The binder covers a mostly helical face of a bacterial cytochrome c, where methionine and leucine side chains lie among serines and charged residues.

Target sequence: MKQLFRLTALLAILMAGTTSNAEEDARQLVEMPPMMQQHMMSNMRDHLAAINEILINMANGELDQAAEIAESRLGMSSLDRHGASHMAGFMPQGMRQAGTGMHKAASRFALKAEEGDALAAYASLVEVTTACVTCHTGYRIR

Starting binder: DDDVFDEFASFDFDDEDDDDEEHERKMAAYERKLEEAFELYDEAWDSGDVEKIKRAEKAFAKLGRKALRYRRRR

The two are predicted to dock like this:
């Protein structure tokens, strides 16, 4: 009983101690209007969904479908559907470079996947997810 | 600037039965054109000009789709 309470209190303290302050977060806060924040978060959920569909198709040996999804939803062909140009004025240069880098890498991946070598396609997909990690380790919108 | 985007949007090869050598040559041309488009896309974003970015996106999306379709036609 007493040890259970002490363990519970230690776990609560540890969990409370993991709450971050904005000033202690190493990521750069990017200020944008609430409507634009919602658009950005919606785009990020769509990007994660697209990556999942790519992986599903690669796991099934459907490299042509993975390429099509990547080009249409992440690649250069996706740019006008995400409203990215309207966000340009709010984004720091490093965030913009990570974002353009992701879209370019996705178009390169689509061509590589269409070649039909699954391992080479996975290697090319790493460039896409590396761009995601670069942005998400450097920047926050809230 | 407008003329360069139109050049990329109109870049295409006919949809014919190419032999393997011609297909690889044309595919290499698509890949070079895409890398040029990537540089212009970065320049458009660095300019901060929303209308220039939109035109680049539109022109380069057409090129991306064409390159992918041509790759499929091995």
């Amino acid at each position: 009983m007493k040890q259970l309470f002490r363990l519970t209190a230690l776990l609560a303290i540890l969990m409370a101690g993991t709450t971050s302050n904005a000033e202690e977060d190493a990521r750069q806060l990017v200020e944008m209007p609430p409507m634009m924040q919602q658009h950005m978060m919606s785009n990020m959920r769509d990007h994660l969904a697209a990556i999942n569909e790519i992986l599903i198709n690669m796991a099934n040996g459907e490299l042509d479908q993975a390429a099509e999804i990547a080009e249409s939803r992440l690649g250069m062909s996706s740019l006008d559907r995400h409203g990215a140009s309207h966000m340009a004025g709010f984004m720091p240069q490093g965030m913009r470079q990570a974002g353009t880098g992701m879209h370019k890498a996705a178009s390169r991946f689509a061509l590589k996947a269409e070649e039909g070598d699954a391992l080479a396609a996975y290697a090319s997909l790493v460039e896409v997810t590396t761009a995601c990690v670069t942005c998400h380790t450097g920047y926050r919108i809230r | 600037d407008d003329d360069v985007f139109d050049e990329f949007a109109s870049f295409d090869f006919d949809d014919e039965d190419d032999d393997d050598e011609e297909h690889e040559r044309k595919m290499a041309a698509y890949e070079r054109k895409l890398e040029e488009a990537f540089e212009l896309y970065d320049e458009a974003w660095d300019s901060g000009d929303v209308e220039k970015i939109k035109r680049a996106e539109k022109a380069f999306a057409k090129l991306g789709r064409k390159a992918l379709r041509y790759r499929r036609r091995r």

None of these binders has been made or assayed, so every structure and binding effect here is a prediction. The binder meets the target with its second and third helices. Each trial mutates the template, meaning the best binder so far.

Problem: Does p.Phe38Asp + p.Val50Tyr + p.Glu57Trp cost any binding? On helix 2, Phe38 lies against target Met76, Lys104 and Arg108. On helix 3, Val50 meets target Ser85, and Glu57 target Leu79.

Solution: Yes, predicted binding falls sharply, and no reliable bound arrangement emerges. Replacing an interface ring with a small, charged side chain is a plausible cause, though the mutations cannot be separated.

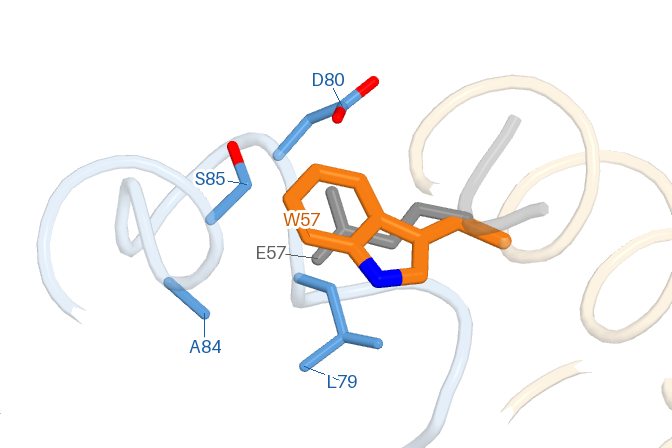
The p.Glu57Trp site, old side chain gray and new orange, with target Leu79, Asp80, Ala84 and Ser85 in blue. Each close-up shows one of several predicted models, with close polar atoms joined by dashes; some don't hold up in repeat predictions, and the text doesn't count them.

Problem: Weaker or stronger: the binder with p.Arg72Ala? Near the end of helix 3, Arg72 forms salt bridges with target Glu68 and Glu114 and hydrogen-bonds to the backbone of target Asp64.

Solution: Stronger, by prediction, and this becomes the template. Ala72 touches only target Glu114, while binder Arg65 gains a backbone hydrogen bond with target Ser77. Shedding the long arginine may let the helix settle better, despite the lost salt bridges.

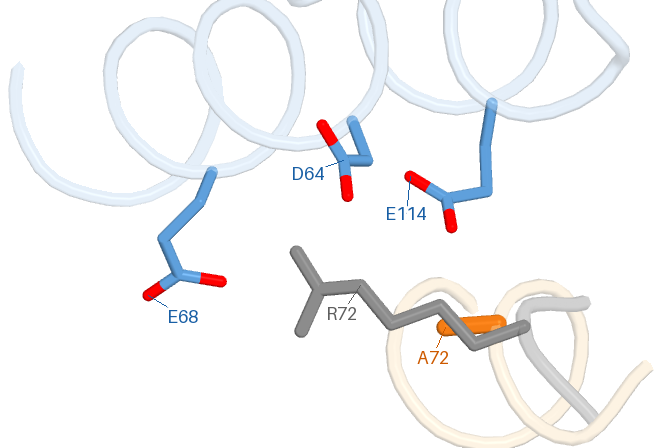
The p.Arg72Ala site with target Asp64, Glu68 and Glu114.

Problem: Does p.Glu35Met + p.Ala61Leu + p.Ala72Ser retain, exceed or fall short of the template's binding? Glu35, on helix 2, pairs with target Arg108. On helix 3, Ala61 nestles against target Ser77 with a backbone hydrogen bond, and Ala72 touches target Glu114.

Solution: Predicted binding falls far short, and the binder cannot be placed with confidence. Leucine may be too bulky at 61, and methionine cannot form the salt bridge, but neither effect is isolated.

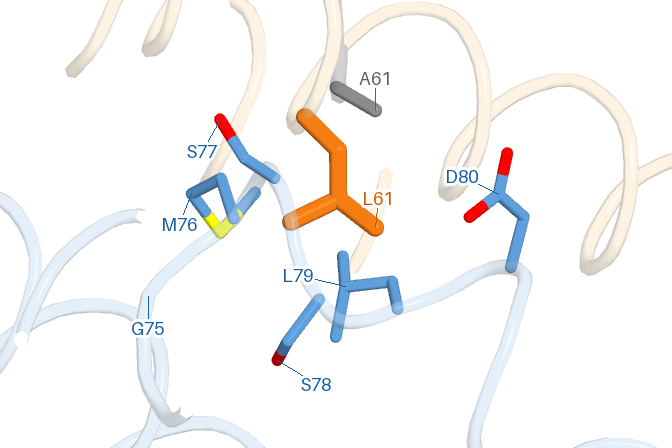
The p.Ala61Leu site, overlaid on the template's pose, with target Gly75 through Asp80.

Problem: Is there a binding cost to p.Gly64Ile? Gly64, in helix 3, only grazes target Glu71 and Ser77.

Solution: Yes, modelled binding drops. Ile64 reaches target Glu71, Ser107 and Leu111, and binder Arg65 pairs with target Glu68. However, binder Met27, Asp42 and Trp45 lose their respective links to target Leu111, Thr100 and Ser85, and binder Glu57 nears the like-charged target Asp80. The added bulk may shift the whole binder.

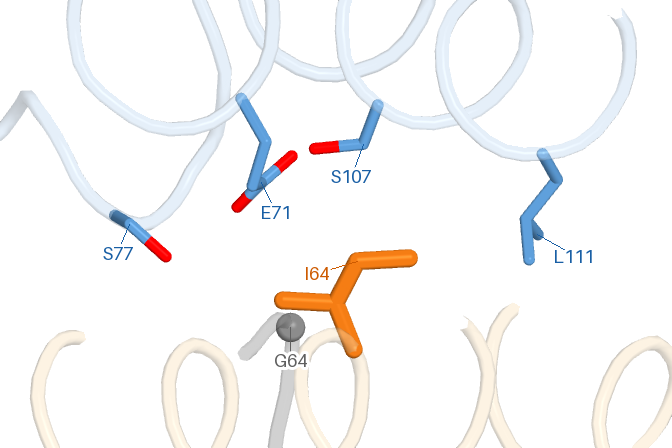
The p.Gly64Ile site with target Glu71, Ser77, Ser107 and Leu111.

Problem: Is binding weaker or stronger with p.Val50Ile + p.Phe60Ala + p.Gly64Ile? Along helix 3, Val50 touches target Ser85 and His86, Phe60 rests on target Met76, and Gly64 skims target Glu71 and Ser77.

Solution: Stronger in the prediction, and all three mutations join the template. Ile50 touches target His86, Ala60 keeps target Met76, and Ile64 meets target Glu71, Ser107 and Leu111. Since Ile64 alone hurts, context matters. Shrinking residue 60, a helical turn away, may make room for it, although Ile50 could also contribute.

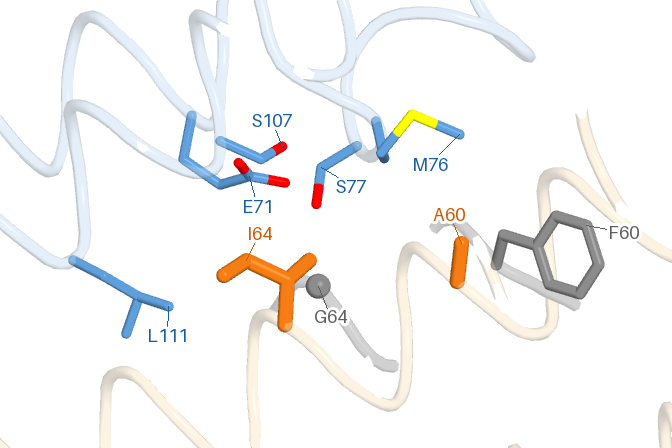
The p.Phe60Ala + p.Gly64Ile sites with target Glu71, Met76, Ser77, Ser107 and Leu111.

Problem: Does p.Leu68Ala cost us anything? Leu68, on helix 3, sits against target Glu71, Ala110 and Leu111.

Solution: Yes, computed binding weakens. Ala68 scarcely reaches target Leu111 and Glu114. Binder Ala67 now meets target Leu111, but that apparently cannot replace leucine's hydrophobic packing.

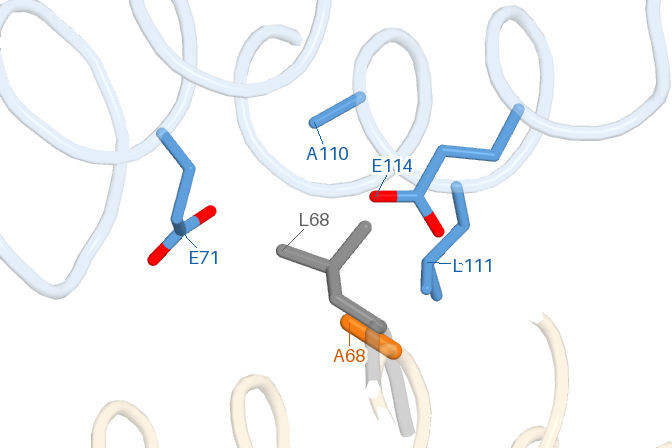
The p.Leu68Ala site with target Glu71, Ala110, Leu111 and Glu114.

Problem: Weaker or stronger with p.Leu34Ile? Leu34, on helix 2, just brushes target Leu111.

Solution: Neither, by prediction, so the template stays. Ile34 is equally peripheral, which probably explains the tolerance, while binder Ile64 trades target Leu111 for Met76.

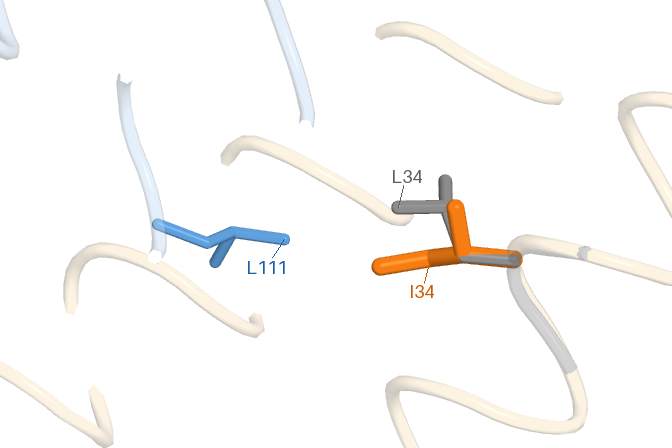
The p.Leu34Ile site with target Leu111.

Problem: Does p.Glu7Ala match, beat or trail the template? Glu7, in helix 1, has no lasting target contact.

Solution: It matches in predicted binding and is not kept. Ala7 also finds no partner, suggesting this charge matters little to the interface.

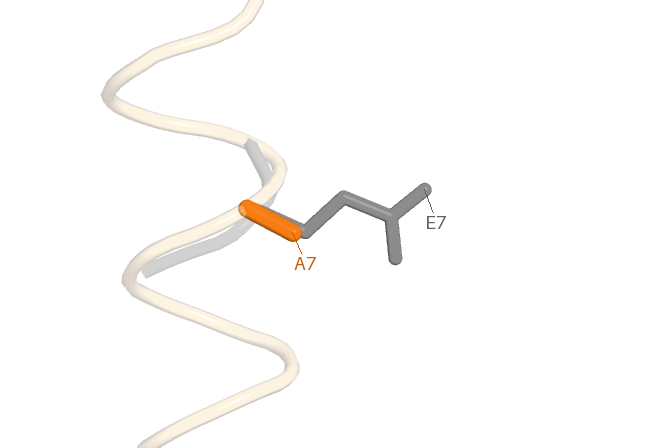
The p.Glu7Ala site, with no target residue close enough to draw.

Problem: Is any binding lost with p.Arg32Glu? Arg32 belongs to helix 2 but does not steadily engage the target.

Solution: No, expected binding holds, and the template is unchanged. Glu32 is also unengaged, so the reversed charge is probably too remote to matter.

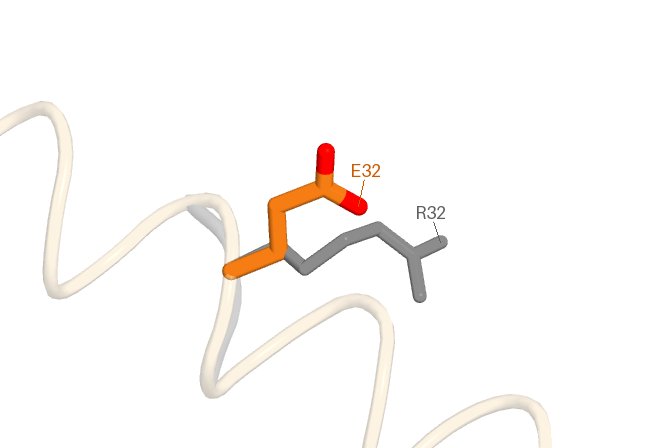
The p.Arg32Glu site, with no target residue nearby.

Problem: Does p.Leu68Tyr make binding weaker or stronger? The template's leucine covers target Glu71, Ala110 and Leu111.

Solution: Weaker, as modelled. Tyr68 leaves that patch to lean on and hydrogen-bond with target Glu114, and binder Ala61 loses its packing against target Ser77. Together with the alanine result, this suggests a site suited to a medium-sized nonpolar side chain.

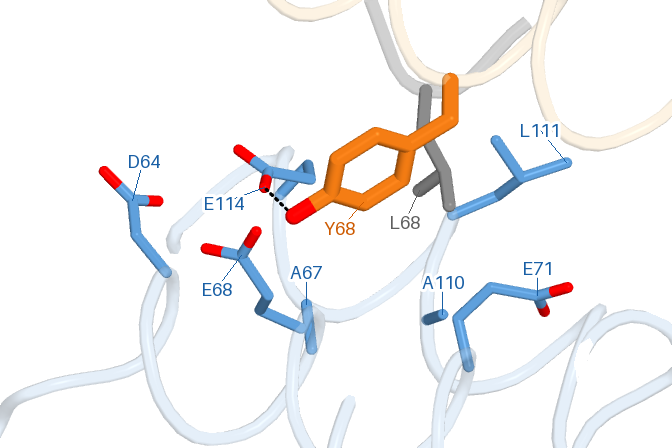
The p.Leu68Tyr site with target residues including Glu71, Ala110, Leu111 and Glu114.

Problem: Does p.Lys62Ile retain, raise or lower binding? Lys62, on helix 3, has no consistent target partner.

Solution: Predicted binding is retained, and the template keeps lysine. Ile62 has no partner either, so its hydrophobic surface presumably goes unused.

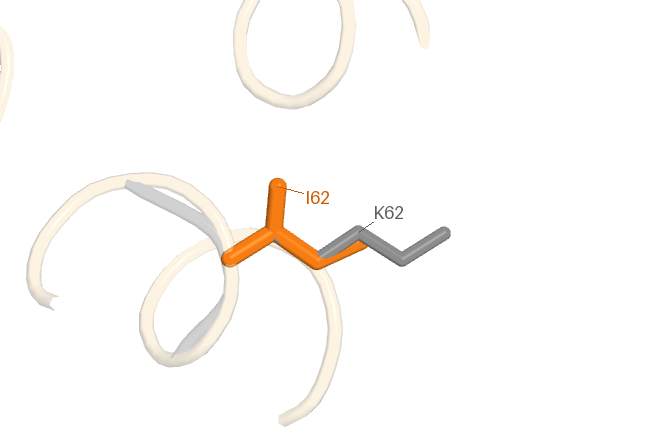
The p.Lys62Ile site, with no target residue in drawing range.

Problem: Does p.Asp17Gly + p.Leu34Ile + p.Lys62Ile carry a cost? Loop residue Asp17 and helical Lys62 lack stable target contacts, while Leu34 grazes target Leu111.

Solution: No cost is predicted, and the template stands. The new residues remain as peripheral as the old. Binder Ile64 swaps target Leu111 for Met76, and binder Arg65 loses a hydrogen bond to target Ser77, which therefore seems dispensable.

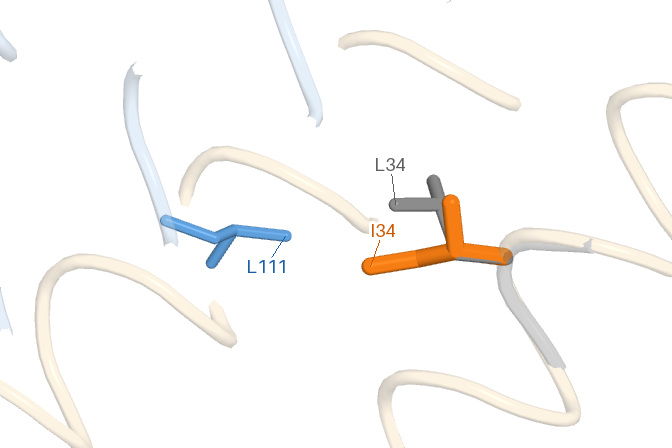
The p.Leu34Ile site in this combination, beside target Leu111.

Problem: Weaker or stronger: the binder with p.Arg73Ser? Arg73, at the tip of helix 3, makes no persistent target contact.

Solution: Neither, in the computation, so arginine stays. Ser73 is likewise unattached, suggesting this position lies outside the interface.

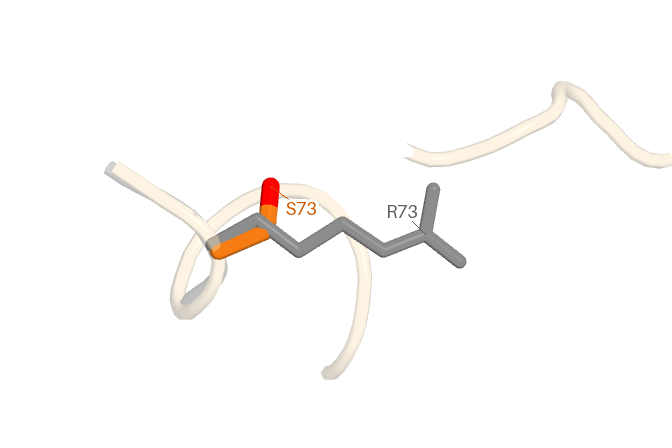
The p.Arg73Ser site, with no target residue near enough to show.

Problem: Does p.Asp17Gly + p.Leu34Ile + p.Arg73Ser equal, exceed or fall below the template? Of the original residues, only Leu34 brushes the target, at Leu111.

Solution: Predicted binding is about equal, and nothing carries forward. Gly17 and Ser73 stay free, and Ile34 remains marginal. Binder Ile64 moves from target Leu111 to Met76, as in every Ile34 variant, apparently an even trade.

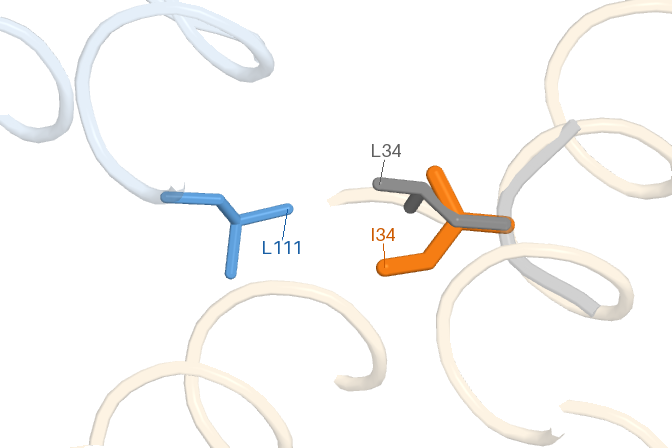
The p.Leu34Ile site in this variant, with target Leu111.

Problem: Does p.Asp17Gly alone cost any binding? Asp17 sits in a loop without a regular target partner.

Solution: No, modelled binding holds, and the template remains. Gly17 makes no lasting contact, so any added flexibility seems not to reach the interface.

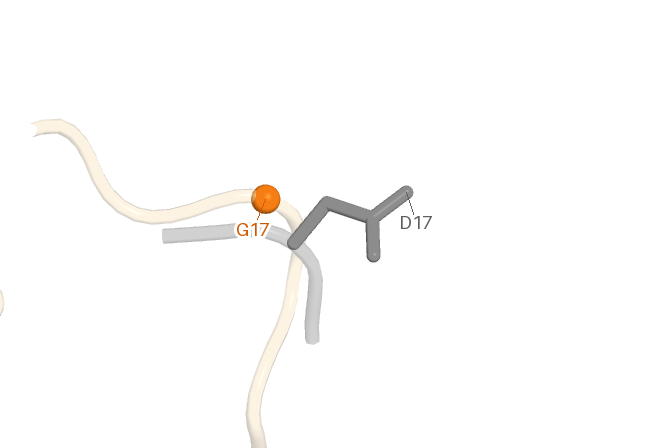
The p.Asp17Gly site, with no target residue close by.

Problem: Is the binder weaker or stronger with p.Ile64Glu? Ile64 lies against target Glu71, Ser107 and Leu111.

Solution: Neither, by prediction, so isoleucine stays. Glu64 touches the same residues despite the like charge of target Glu71, and binder Ala67 gains contact with target Leu111. Glutamate's carbon stem may supply enough packing, though the contacts do not explain why the repulsion is tolerated.

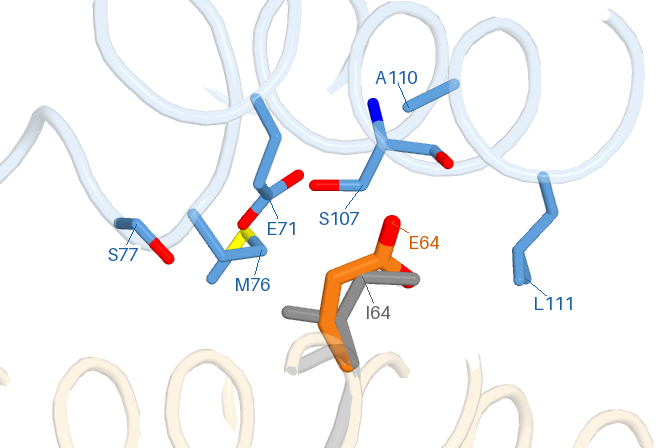
The p.Ile64Glu site with target residues including Glu71, Ser107 and Leu111.

Problem: Does p.Ala72Ser preserve, improve or reduce binding? In this template, Ala72 only skims target Glu114.

Solution: It preserves predicted binding and is not adopted. Ser72 makes the same faint contact, suggesting either small residue will do.

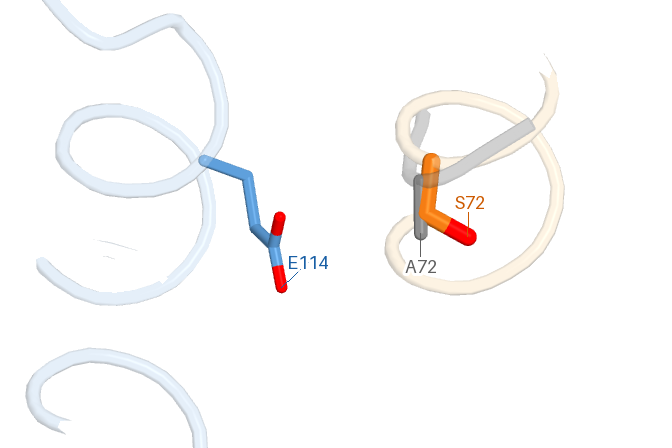
The p.Ala72Ser site with target Glu114.

The best design carries p.Val50Ile + p.Phe60Ala + p.Gly64Ile + p.Arg72Ala. It is predicted to bind far better than the start, with a confidently modelled interface.

Final binder: DDDVFDEFASFDFDDEDDDDEEHERKMAAYERKLEEAFELYDEAWDSGDIEKIKRAEKAAAKLIRKALRYRARR

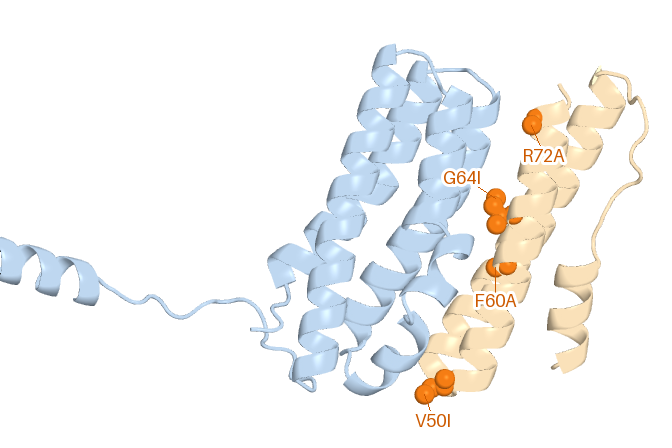
The final complex, target pale blue and binder pale orange, with mutated side chains as orange spheres.

The predictions favor a binder whose helix 2 lays aromatic side chains across the target: Phe38 and Tyr41 over target Met76 and Lys104, and Trp45 around target Ala84, Ala88 and Met91. Binder Glu35, Asp42 and Asp46 pair with target Arg108, Lys104 and Arg96, respectively. None of these binder positions is probed alone.

On helix 3, they favor leucine at 68, a small residue at 72, and a space-filling side chain at 64 when accompanied by Ala60 and Ile50. Position 61 probably needs to stay small, while binder Arg65 and Arg71 complement target Glu68 and Glu115. They argue against alanine or tyrosine at 68, isoleucine at 64 on its own, and the combinations containing Asp38 or Leu61. The mutations tried at the rim or away from the target, at 7, 17, 32, 34, 62 and 73, make little predicted difference.